# Designing a minibinder against a Herpetosiphon DUF433 protein

An arginine on a loop of the target, a DUF433 domain-containing protein from Herpetosiphon, stood out in the binding site, where separate stretches of the 93-residue starting minibinder converged on it. Nothing was tested at the bench: all structures and effects on binding came from computation.

Target sequence: MMMNIEDFFEFRADGAIRIRGHRIDLAHILPYYHDGYSPEMIGLEFPSLPLTTIYAAILYYLSNQVRVDAYMETYFASAQAAITAHEAQATSPVSQRLVMRRNQAA

Starting binder: SDFEELLKEIIKKIKDFLIEEEGMSRRQAEDFLSAFEDVFEEEGADKYEDKEKFKKLIEEFLDEVKFIAEHHSEGSSDDIEEFIENIMDLIDN

Co-folded model of the target and the binder:
């Protein structure tokens, strides 16, 4: 039986495209691809992913760019909002120091 | 001090967990953990000779790790609670 490229992924109700069997979404991988990382370099960043899985993620993206780009915009906006809300609730010395460090790095 | 070496062990375990179980990139995990190292150095190793103060610091680190784990990919990881328990056992023993 020929493998379907979509068998590499779990398509979630919120639009996320997750690597099947991992807690890694395409949104986590593709920024490295856009920064010019080779699939082999991406593998160094995500050691749990087989190289075939990384190639499948890139191929799927290139074949479905409009859908994936739209999801990634929503994902990154939501992730930033979650970080901002978490930082606003920072009450411990550790959490407050992490907030300060992130703001200085920006 | 003894807590400096224990902290290094704990940071390594947190890094490995975030990368291998929670799917963070190595760079993201390293950047996150460097902030923890900075907090410990700013507070001073000698200020954490008290086990309870060290334990409280680690609990605060683990609260941030839990936030990351719950929001890196949608959905809670069942492994995070077991991981937290294992870390706290290192301190108590």
């Amino acid at each position: 039986m020929m493998m379907n490229i979509e068998d590499f992924f779990e398509f979630r109700a919120d639009g996320a495209i997750r690597i099947r069997g991992h807690r890694i979404d395409l949104a986590h991988i593709l920024p490295y691809y856009h920064d010019g990382y080779s699939p082999e370099m991406i593998g160094l960043e995500f050691p749990s992913l087989p190289l075939t899985t990384i190639y499948a993620a890139i191929l799927y993206y290139l074949s479905n760019q409009v859908r994936v780009d739209a999801y990634m915009e929503t994902y990154f906006a939501s992730a930033q909002a979650a970080i901002t809300a978490h930082e606003a609730q920072a009450t411990s010395p550790v959490s407050q120091r992490l907030v300060m460090r992130r703001n200085q790095a920006a | 001090s003894d807590f400096e070496e224990l902290l290094k062990e704990i940071i390594k375990k947190i890094k490995d967990f975030l990368i291998e179980e929670e799917g963070m990139s190595r760079r993201q995990a390293e950047d996150f953990l460097s902030a923890f190292e900075d907090v410990f150095e700013e507070e001073g190793a000698d200020k954490y000779e008290d086990k309870e103060k060290f334990k409280k610091l680690i609990e605060e680190f683990l609260d941030e790790v839990k936030f990351i784990a719950e929001h890196h990919s949608e959905g809670s990881s069942d492994d995070i609670e077991e991981f937290i328990e294992n870390i706290m056992d290192l301190i108590d023993n």

That arginine, Arg23, lay at one end of the site with Arg12 and Arg18. The binder's third helix ran past target Ala82, Ile83 and His86 toward Val94 and Leu98, while its second helix reached from target Glu45 to Arg101.

## Round 1

Predicted affinity rose when binder Gln28 was mutated to Asp and Glu60 to Gln. Gln60 still rested against target Ser92 and Val94 but added a hydrogen bond to the Val94 backbone, plausibly because an amide can donate one where a carboxylate cannot. Position 28 only grazed target Tyr32 in either form, and binder Glu74 gained a salt bridge to target Arg12. Both mutations were kept.

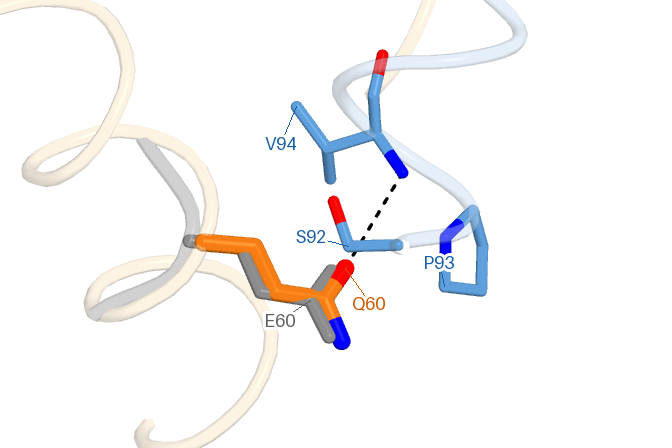
Glu60 to Gln beside target Ser92, Pro93 and Val94, with the old side chain gray, the new one orange and target residues blue. Only one of the repeated predictions is pictured each time, with dashes for its possible hydrogen bonds; the text counts only contacts that most of the models share.

## Round 2

Asp38 to Glu, Glu74 to Gln and Gly75 to Asp were together predicted to boost binding. Glu74 had paired with target Arg12 and Arg18, but near the like-charged Asp14. Now Asp75 made those salt bridges and Gln74 leaned on target Tyr75, so shifting the charge may have preserved attraction while easing repulsion. Glu38 retained the salt bridge to target Arg101. All three were carried forward.

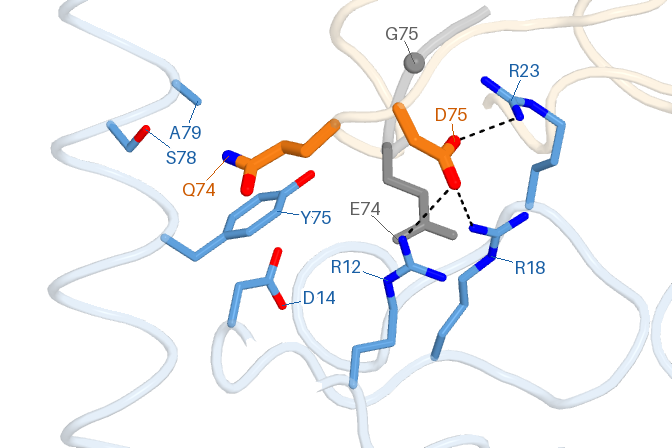
Glu74 to Gln and Gly75 to Asp among target Arg12, Asp14, Arg18, Arg23 and Tyr75.

## Round 3

With Asp28 to Asn and Glu64 to Phe, predicted affinity fell sharply, and both were discarded. Glu64 had hydrogen-bonded to target His86 and lain against Ser95 and Leu98. Phenylalanine touched His86, Leu98 and Val99 but could not make that bond, and its bulk may have fitted poorly. Asn28 remained on the fringe of the interface.

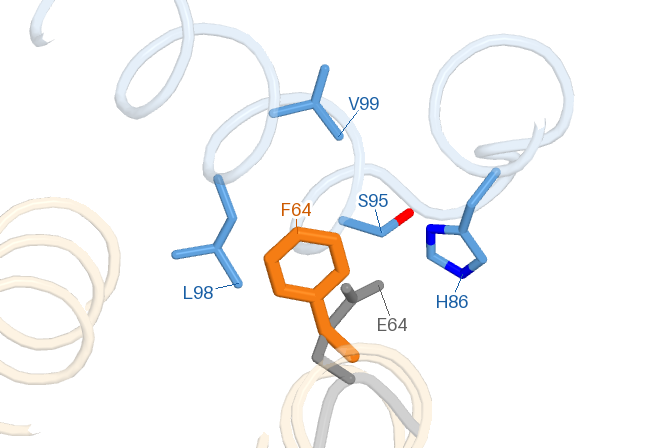
Glu64 to Phe near target His86, Ser95, Leu98 and Val99.

## Round 4

Met24 to Ile, Glu43 to Trp and His71 to Met gave a design superior by the score. Glu43 had lacked a stable partner, whereas Trp43 covered target Pro93, Val94 and Arg97. His71 had only brushed target Ala82, while Met71 settled against Ala79 and Ile83. Covering these largely nonpolar patches probably helped, though neither mutation was tested alone. Position 24 stayed peripheral. This became the best design so far.

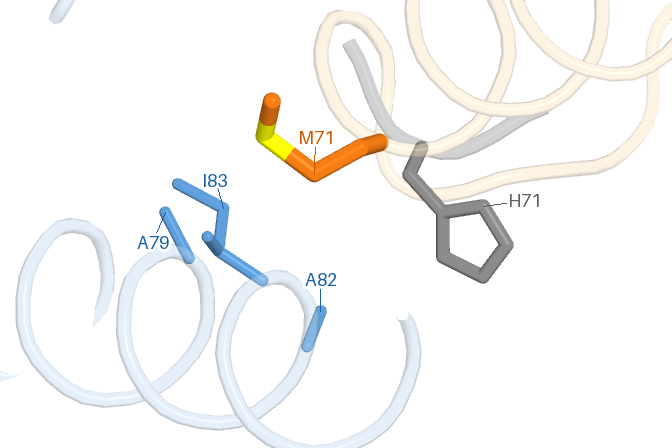
His71 to Met alongside target Ala79, Ala82 and Ile83.

## Round 5

Gly23 to Met and Glu64 to Gln decreased predicted affinity and were dropped. Gln64 kept the hydrogen bond to target His86 but packed only against Leu98. Met23 made little contact, and the salt bridge from binder Glu22 to target Arg23 disappeared. Replacing a flexible loop glycine may have disturbed its neighbours.

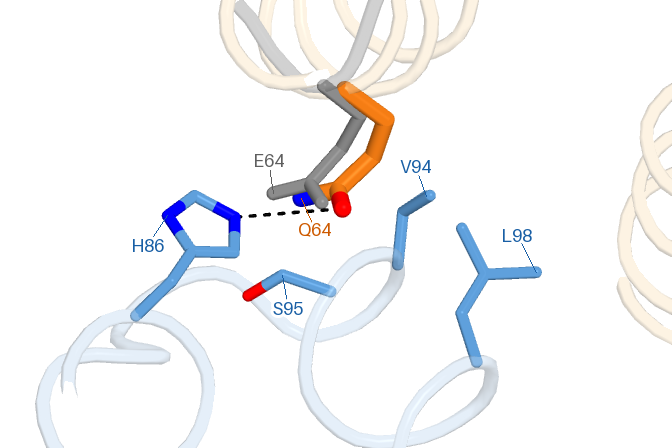
Glu64 to Gln near target His86, Val94, Ser95 and Leu98.

## Round 6

Glu22 to Met, Arg27 to Met and Ser73 to Ala left predicted affinity about level and were not adopted. Positions 22 and 73 lost their polar links to target Arg23, and position 27 its hydrogen bond to target Tyr37. Their backbone bonds to target Glu45 and Arg18 survived, and binder Asp79 paired with Arg23, perhaps compensating.

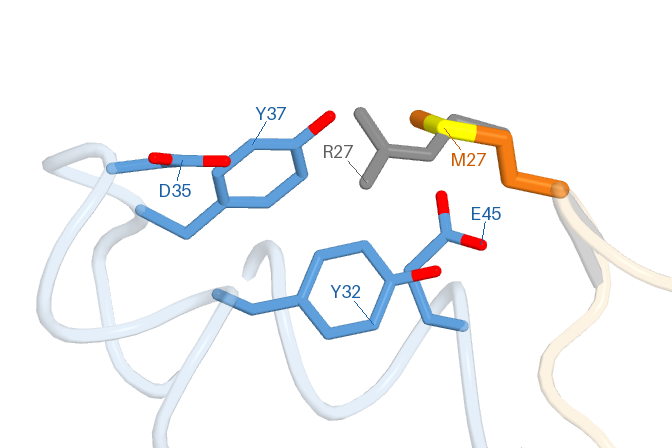
Arg27 to Met beside target Tyr32, Asp35, Tyr37 and Glu45.

## Round 7

Glu22 to Arg, Glu64 to Arg and Asp75 to Asn were predicted to diminish binding severely, and were rejected. The variant could not be placed reliably on the target, so its contacts were unknown. It removed two acids that had paired with target arginines, as well as the acid at target His86. Repulsion from the added positive charge was one possible cause.

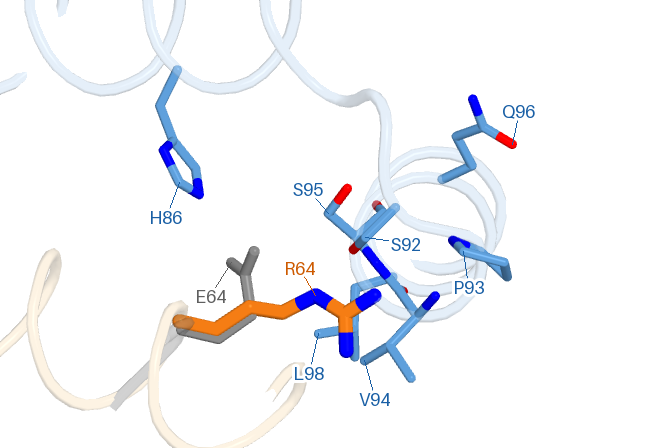
Glu64 to Arg, laid onto the earlier design's pose, near target His86, Val94, Ser95 and Leu98.

## Round 8

After Glu38 to Arg and Asp75 to Glu, predicted affinity was essentially unchanged, so the best design so far stood. Arg38 lay against target Arg101 despite their like charges, suggesting that the former salt bridge contributed little. Glu75 still paired with target Arg12 and Arg18, though no longer with Arg23.

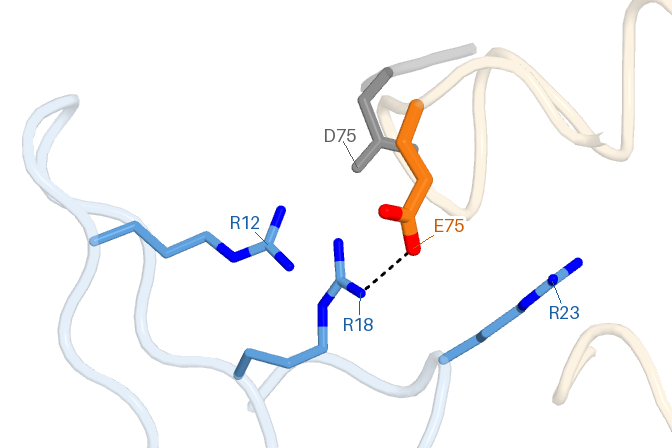
Asp75 to Glu facing target Arg12, Arg18 and Arg23.

## Round 9

The variant with Ala35 to Gly and Trp43 to Phe was comparable by the score and was not kept. Phe43 covered target Pro93, Val94 and Arg97 as tryptophan had, so a smaller aromatic ring appeared sufficient. Position 35 hardly reached the target before or after.

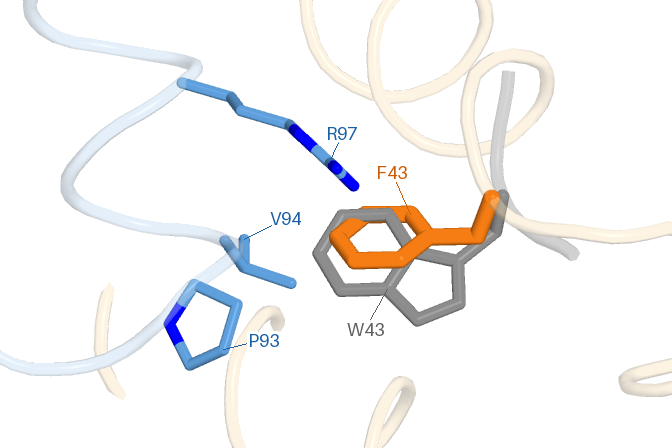
Trp43 to Phe against target Pro93, Val94 and Arg97.

## Round 10

Predicted affinity fell with Arg26 to Gly, Gln60 to Arg and Ser77 to Ala, and none was retained. Gly26 preserved backbone bonding to target Glu45 but lost the arginine's salt bridge to it and hydrogen bond to the Leu44 backbone. Arg60 touched target Ser92 but gave up Val94. Either loss could have mattered, whereas Ser77 had scarcely been involved.

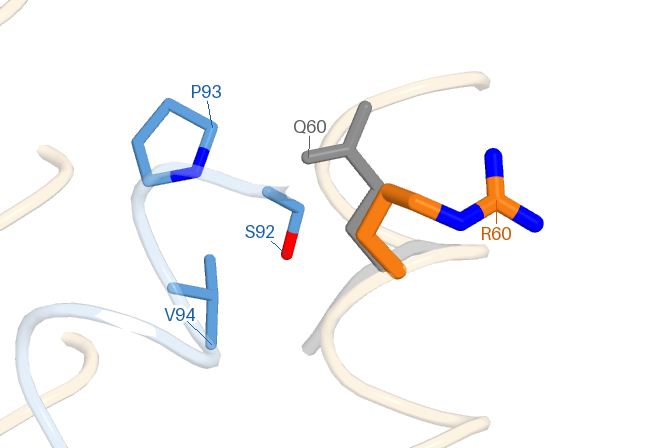
Gln60 to Arg beside target Ser92, Pro93 and Val94.

## Round 11

Combining Glu21 to Gln, Arg26 to Gly and Glu64 to Lys made the design far inferior by the score, and it was set aside. No dependable binding pose emerged. Glu21 had been marginal, so the simultaneous loss of side chains engaging target Glu45 and His86 seemed the likelier cause.

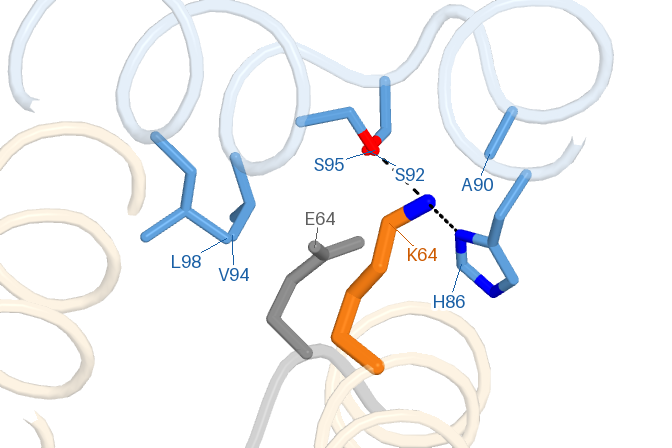
Glu64 to Lys near target His86, Ser92, Val94, Ser95 and Leu98.

## Round 12

Ile19 to Val and Asp28 to Trp were predicted to diminish binding and were not carried forward. Val19 still packed against target Pro47, and Trp28 only skimmed Tyr32. Binder Asp75 lost its salt bridge to target Arg23, but the contacts offered no clear explanation.

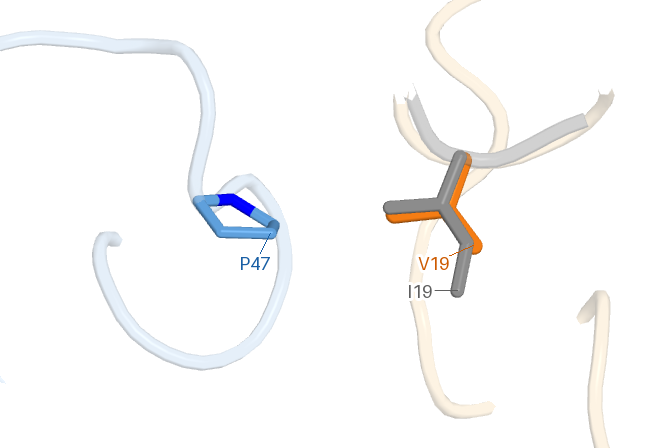
Ile19 to Val next to target Pro47.

## Round 13

Predicted affinity held roughly steady with Glu22 to Ile, Glu38 to Thr and Glu64 to Lys, which were not adopted. Ile22 and Thr38 traded salt bridges for packing against target Arg23 and Arg101, and binder Asp79 again paired with Arg23. Lys64 touched target His86 without a hydrogen bond. That bond was therefore dispensable in this combination, and the lysine alone seemed unlikely to explain round 11.

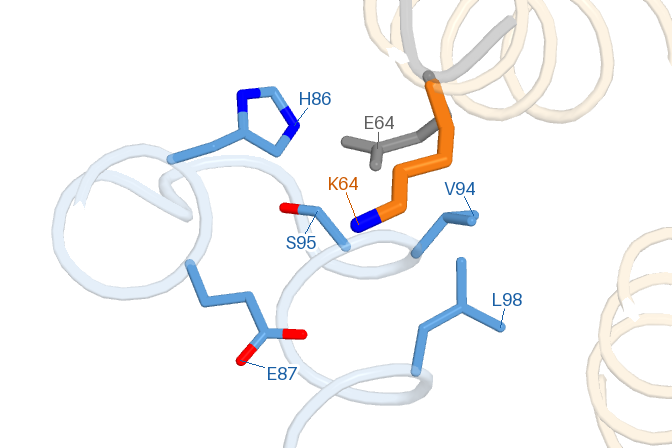
Glu64 to Lys near target His86, Glu87, Val94, Ser95 and Leu98.

## Round 14

Glu22 to Asp, Arg26 to Ile and Ser73 to Pro brought a large decrease in predicted affinity and were discarded. The shorter Asp22 barely reached target Arg23. Ile26 packed against target Glu45 and Pro47 but lacked the salt bridge and the bond to Leu44. Pro73 touched target Arg18 and Arg23 without serine's hydrogen bonds, and may have distorted the helix end, since neighbouring binder His72 also lost bonds.

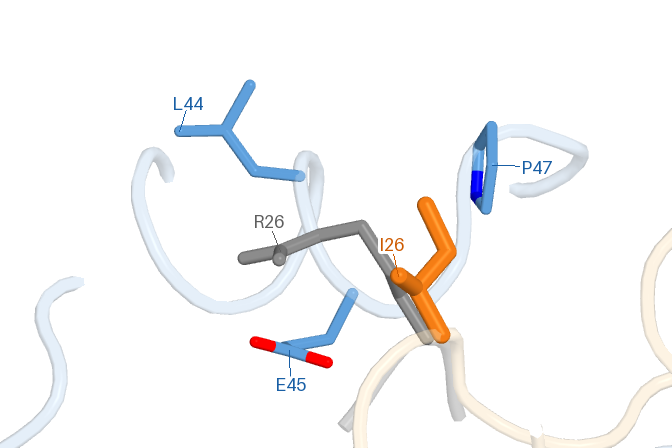
Arg26 to Ile beside target Leu44, Glu45 and Pro47.

## Round 15

Glu38 to Arg, Phe67 to Trp and Asp75 to Gln made no appreciable difference to predicted affinity and were left out. Trp67 met the same target residues as phenylalanine: Ala82, Ile83 and His86. Arg38 again lay against target Arg101. Gln75 replaced the salt bridges with a hydrogen bond to target Arg12, suggesting that charge here was not essential.

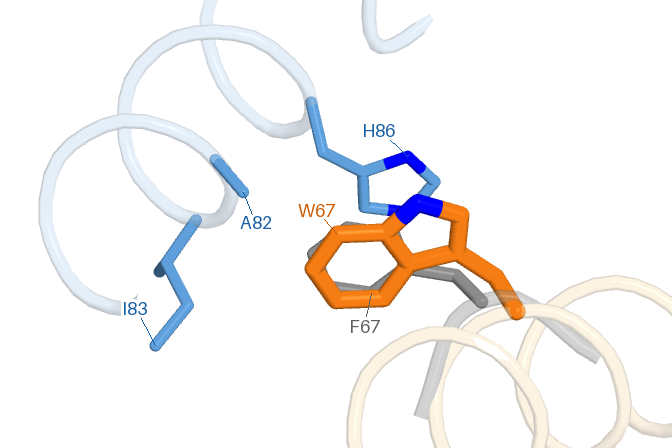
Phe67 to Trp against target Ala82, Ile83 and His86.

## Round 16

With Ile24 to Leu, Glu38 to Arg and Glu42 to Gln, the design was about equal by the score and did not displace the best design so far. Leu24 remained peripheral. Arg38 gave up the salt bridge to target Arg101, while position 42, previously just grazing target Arg97, gained a hydrogen bond to Arg101.

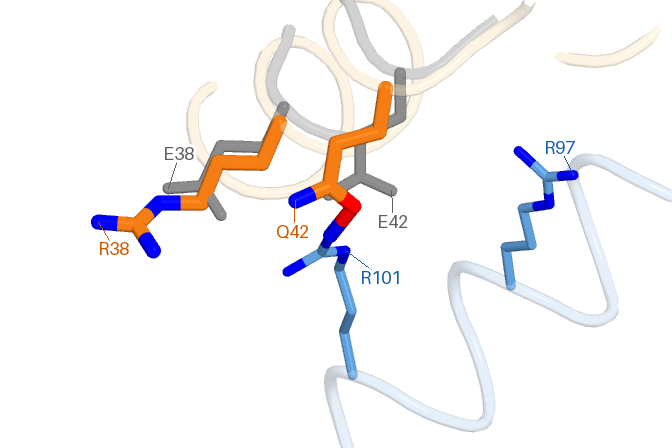
Glu38 to Arg and Glu42 to Gln near target Arg97 and Arg101.

## The final design

The best design overall came from round 4 and carried the mutations of rounds 1, 2 and 4. It was far superior to the start by the score, with a confidently predicted interface.

Final binder: SDFEELLKEIIKKIKDFLIEEEGISRRDAEDFLSAFEEVFEEWGADKYEDKEKFKKLIEQFLDEVKFIAEMHSQDSSDDIEEFIENIMDLIDN

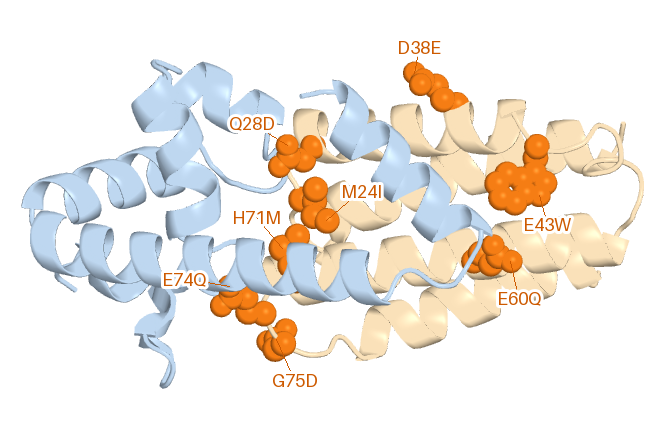
The whole final complex, with the target pale blue, the binder pale orange and side chains that differ from the start as orange spheres.

## What this target wants

The predictions favored nonpolar cover on the target's helices: Trp or Phe at binder position 43 over Pro93, Val94 and Arg97, either ring at 67 against Ala82, Ile83 and His86, and Met71 against Ala79 and Ile83.

Among polar binder residues, they favored Arg26 at target Glu45, Gln60 at the Val94 backbone and Glu64 at His86. Every variant replacing Arg26 fared worse, as did all but one replacing Glu64, though always alongside other mutations. Facing the target's arginine cluster, the favored arrangement was neutral Gln74 followed by Asp75, with Glu or Gln tolerated at 75. Binder His72 held target His28 and the Arg23 backbone, but was never varied.

The salt bridges from binder positions 22 and 38 appeared replaceable. The predictions argued against stripping several polar contacts while adding positive charge and, more tentatively, against Phe64, Pro73 or replacing binder Gly23 or Asp28.